Engineer: The target is Chromosome 8 open reading frame 82, from Euteleostomi, possibly a single domain of it.

Target sequence: RTAVEVSIFFLPRPDKQFLVFFFKHLRRNETGRYQDDFPYVSLCGHERNFIRCDDRPIVFTHLLPEEHGGRTLLSYCGGGDKLTVTFEAEKLVMFPENGRVYHPAPAQCGGVGLVKSSLAFELSACFEYSSGSKDSHPTHFLWAGQRYALTNELIRLLV

Starting minibinder: MKEVLEKVKKYIEIFKIFKEAGQDLEIILEDDEYYIGLKEENGKLILVLRKDPNSKEEILFEFD

All structures and binding outcomes here are computed predictions, with no assay behind them.

The binder's loop residue D24 forms backbone hydrogen bonds with target D54, despite their like charges. Is this a worse binder after D24G than the starting design is?

Analyst: No, it is predicted to bind about the same. Glycine keeps the backbone bonds and removes the charge, so that repulsion probably costs little. The starting design remains the running best.

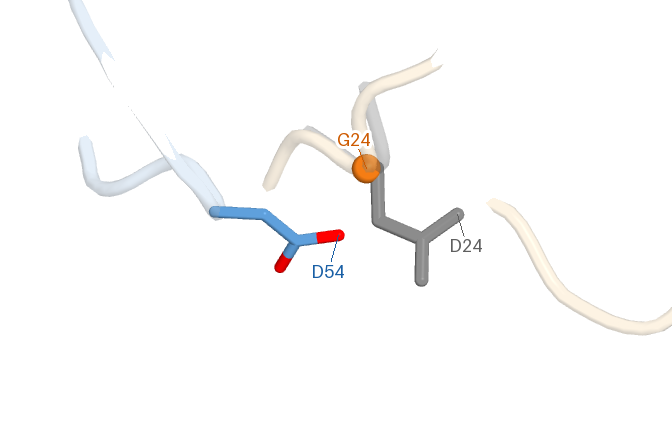
D24G beside target D54, with the old side chain gray, the new one orange and target residues blue. In every panel, a dashed line is a polar contact in that particular model; some don't hold up in repeat predictions, and the text doesn't count them.

Engineer: Binder A21, in the helix, rests against target V59, L114 and K116. Does A21E enhance binding?

Analyst: No, it reduces predicted binding. Glutamate keeps K116 and hydrogen-bonds to target S117, but leaves V59 and L114. That nonpolar patch likely suits a small, uncharged residue better.

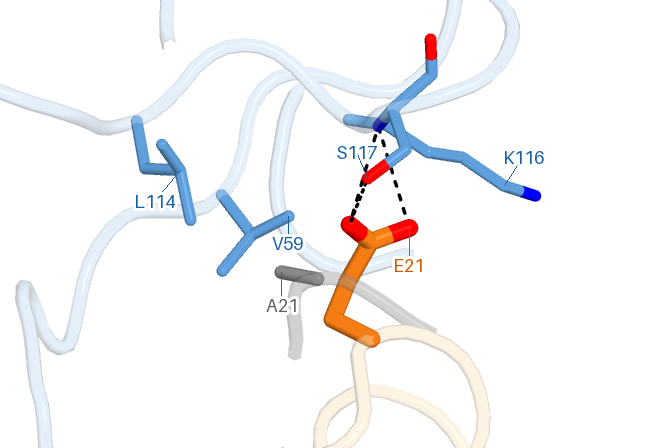
A21E with target V59, L114, K116 and S117.

Engineer: F63, on the binder's fourth strand, contacts target V6 and I8. Does F63Y make a better or a worse binder?

Analyst: Neither; modelled binding stays comparable. Tyrosine only grazes I8, suggesting some tolerance for looser packing here. The substitution is not kept.

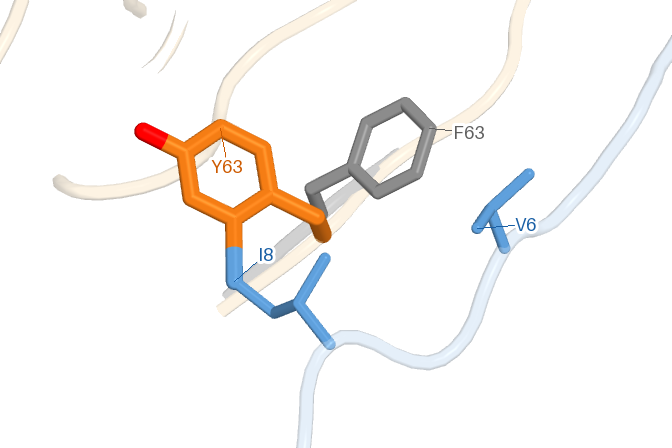
F63Y with target V6 and I8.

Engineer: The next candidate combines E40M and D64N. Binder E40, on the second strand, has no stable target contact, while terminal D64 lies near target E5. Does it bind worse than the running best?

Analyst: No, it is predicted to bind better, and both substitutions carry forward. M40 makes no stable contact either, and N64 brushes target S7, I8 and F10. Relieving repulsion with E5 may help, but neither substitution can be credited separately.

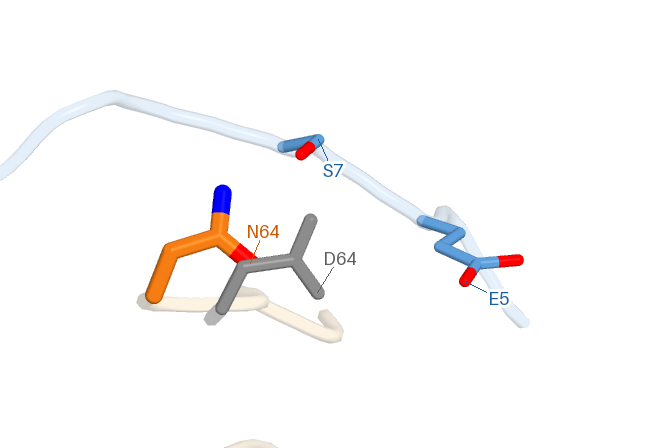
D64N with target E5 and S7.

Engineer: On the fourth strand, binder F61 now meets target V6, and binder F63 meets target I8 and F10. Do F61A and F63L together enhance binding?

Analyst: No, they reduce computed binding. A61 only skims target V4 and V6, while L63 keeps I8 but loses F10. The smaller side chains probably cover this hydrophobic strand less well, though their individual effects are unknown.

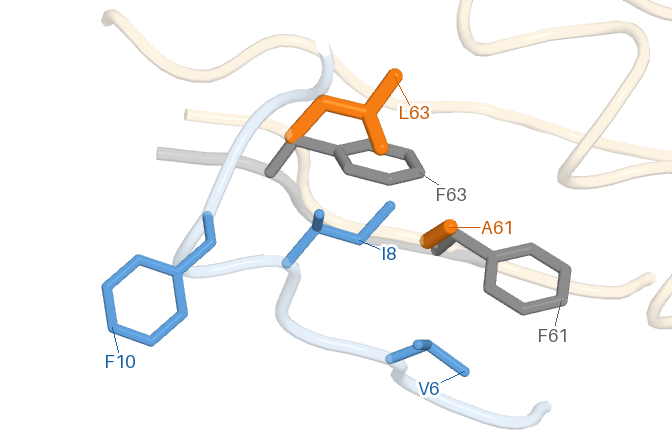
F61A and F63L with target V6, I8 and F10.

Engineer: Neighboring binder L60 touches target A3 and makes backbone hydrogen bonds to V4 and V6. Is the binder better or worse with L60I?

Analyst: Worse, by prediction. Isoleucine contacts target R1 and A3, and its backbone bonds move to T2 and V4. Binder F63 also loses target F10. Branching close to the backbone may disturb how the strands align.

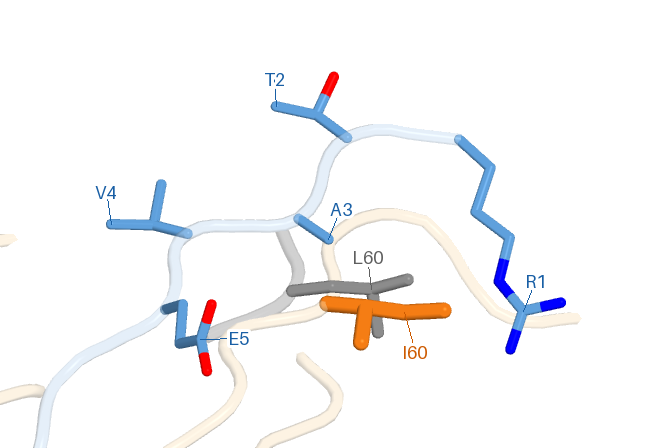
L60I with target R1, T2, A3, V4 and E5.

Engineer: Binder G22, in the loop after the helix, grazes target D54 and R100. Binder I27, on the first strand, lies against target N49 and I51. Is binding worse after G22I and I27W?

Analyst: Yes, it is predicted to be far worse. I22 makes only glancing contacts, while W27 keeps both partners and adds a hydrogen bond to N49. These local contacts don't explain so large a drop. Loop strain or tryptophan's bulk could be responsible.

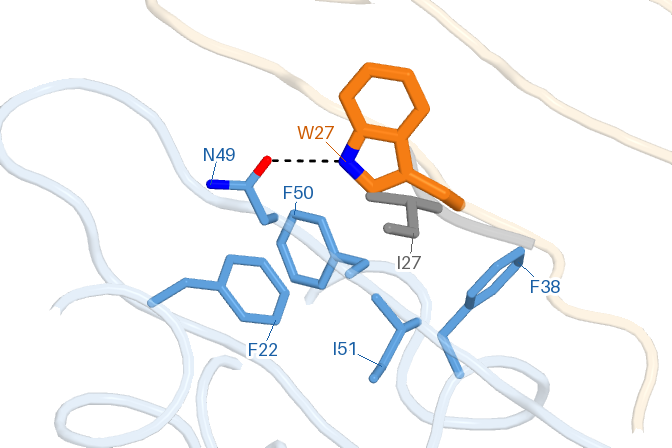
I27W with target F22, F38, N49, F50 and I51.

Engineer: Binder D52 sits in a loop with no lasting target contact. Does D52Q enhance binding?

Analyst: No, it reduces modelled binding. Glutamine has no lasting contact either. Elsewhere, binder E58 loses its bonds to target R1 and T2, so the effect may be indirect.

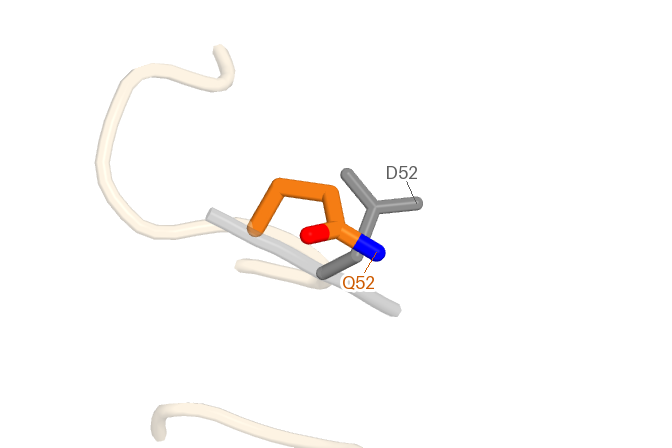
D52Q, with no target residue near enough to draw.

Engineer: E26, on the binder's first strand, lies against target F38 and R52, forming a salt bridge and a backbone hydrogen bond with R52. Does E26G give a better or a worse binder?

Analyst: A far worse one in the predictions. Of those contacts, only the backbone bond survives. Glycine gives up both packing and charge pairing, and its flexibility probably weakens the strand too.

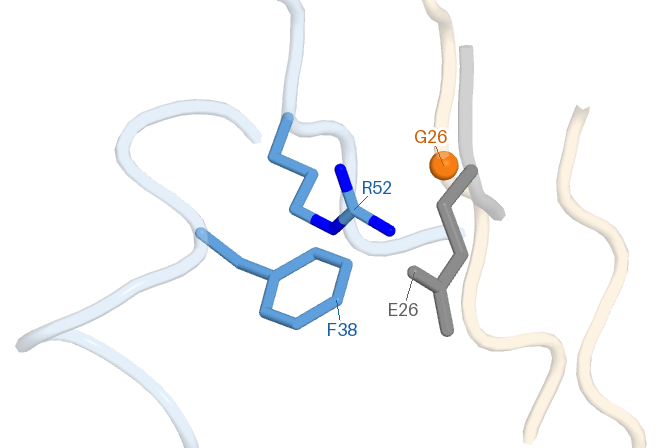
E26G with target F38 and R52.

Engineer: The binder's loop residue Q23 nestles against target C53, D55 and L114, hydrogen-bonding to the backbone of D55 and R56. Is the Q23W candidate worse than the running best?

Analyst: Yes, its expected binding is far worse. Tryptophan loses those hydrogen bonds and merely brushes target V59 and L114. The site seems to need a slender amide that can both donate and accept hydrogen bonds.

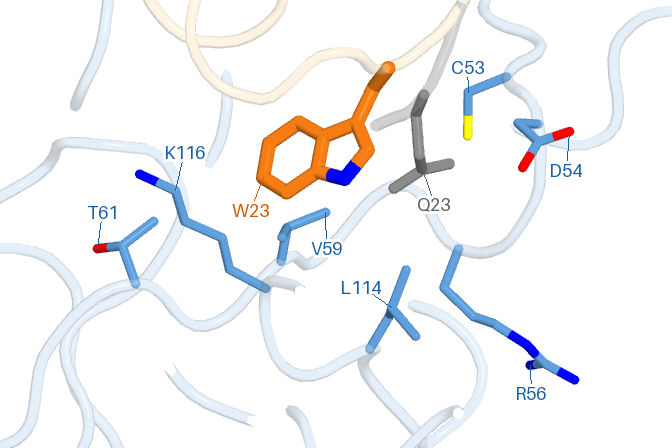
Q23W with target C53, D54, R56, V59, T61, L114 and K116.

Engineer: Binder Y35, on the second strand, only just reaches target Y34. Does Y35L enhance binding?

Analyst: No, predicted binding is essentially unaltered. Leucine makes the same faint contact, so the ring probably contributes little. The running best keeps Y35.

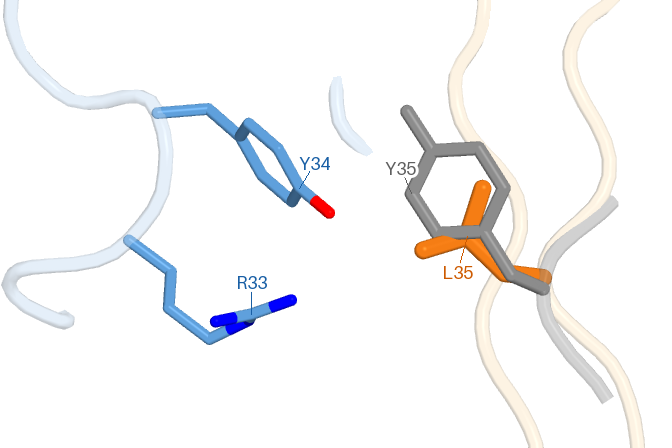
Y35L with target R33 and Y34.

Engineer: In the helix, binder E13 touches target P14 and L19. Binder R50, on the third strand, has no consistent target partner. Do E13R and R50K make a better or a worse binder?

Analyst: A worse one, as modelled. The new arginine keeps L19 but loses P14, and K50 finds no consistent partner. The lost packing may matter, but either substitution could be responsible.

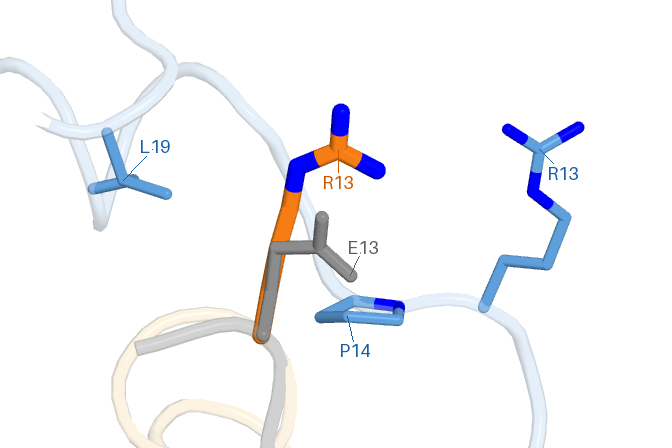
Binder E13R with the target's R13, P14 and L19.

Engineer: Binder I14, also in the helix, fits against target L19, F22 and F23. Is binding worse after I14V?

Analyst: Yes, computed binding is far worse. Valine retains L19 and F23 but no longer reaches F22. It is just one carbon smaller, which suggests this hydrophobic patch needs to be filled closely.

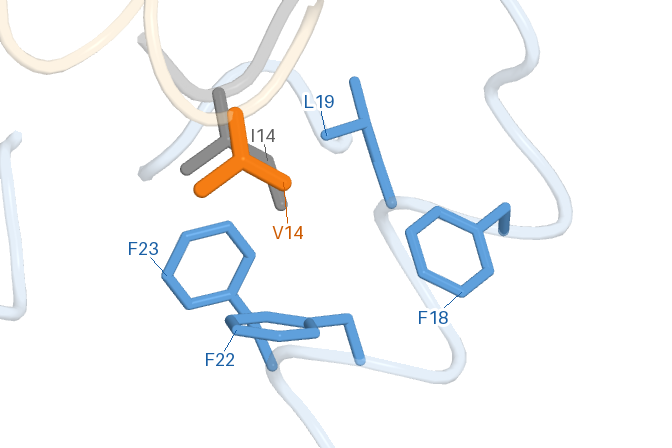
I14V with target F18, L19, F22 and F23.

Engineer: Binder D31, in the loop after the first strand, lightly touches target E47. Does D31T enhance binding?

Analyst: Yes, it enhances predicted binding and joins E40M and D64N in the running best. Threonine settles against E47, plausibly because a neutral side chain can approach where another carboxylate is repelled.

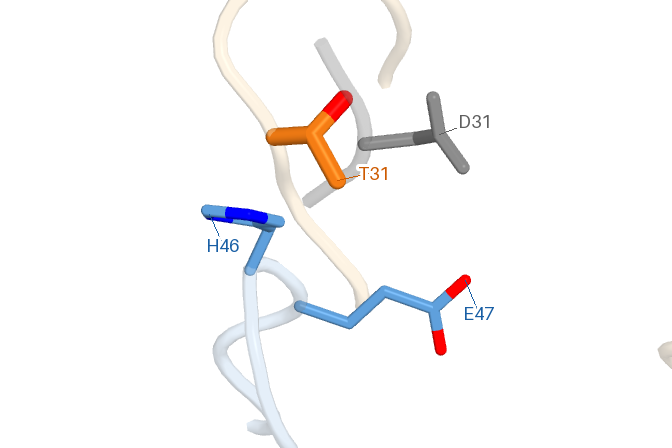
D31T with target H46 and E47.

Engineer: Binder E26 still contacts target F38 and holds its salt bridge to R52. Does E26F turn this into a better or a worse binder?

Analyst: A worse binder, by prediction. Phenylalanine preserves the packing and the backbone bond but cannot form the salt bridge. Together with E26G, this suggests that both the charge and the packing contribute.

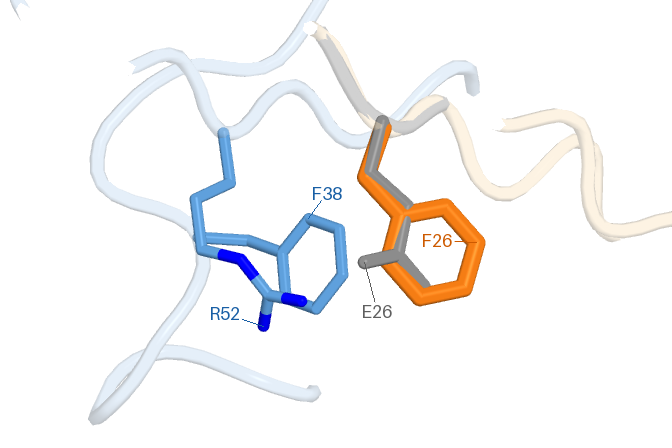
E26F with target F38 and R52.

Engineer: Binder I12, in the helix, leans on target F10. Is the I12A candidate worse than the running best?

Analyst: No, it is predicted to bind better, and it is kept. Alanine still touches F10. Binder V8 now reaches F10 too, while binder M1 and I14 gain target I8 and F18, respectively. The smaller side chain may let the surfaces close together.

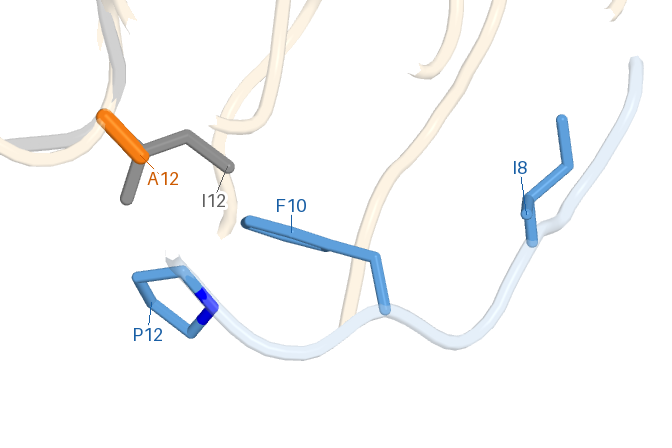
I12A with target I8, F10 and P12.

Engineer: Which design is best overall?

Analyst: The one carrying I12A, D31T, E40M and D64N. It is predicted to bind far better than the start, with a confidently modelled interface.

Final sequence: MKEVLEKVKKYAEIFKIFKEAGQDLEIILETDEYYIGLKMENGKLILVLRKDPNSKEEILFEFN

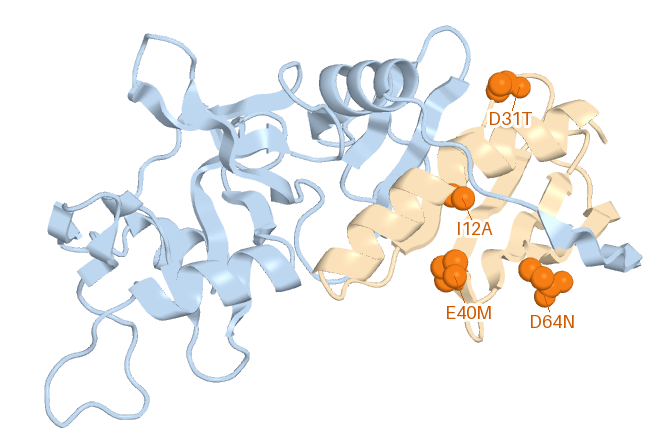
The final complex, with the target pale blue, the binder pale orange and the side chains that differ from the start as orange spheres.

Engineer: What does this target want from a binder?

Analyst: The predictions favor a closely fitted helix, with isoleucine at binder position 14 against target L19, F22 and F23, and small alanines at binder positions 12 and 21. They favor glutamine at 23 to hydrogen-bond with the target backbone, glutamate at 26 to pair with target R52, and neutral threonine at 31 beside target E47.

Along the target's N-terminal strand, they favor binder L60 and, judged as a pair, aromatic rings at 61 and 63. Binder M40 and N64 are likewise supported only together.

The changes to avoid, on these predictions, are shortening binder I14, putting glutamate at 21, swapping Q23 for a bulky ring, stripping E26 of its charge and placing isoleucine at 60. D52Q, G22I with I27W, and E13R with R50K are also disfavored, for less clear reasons.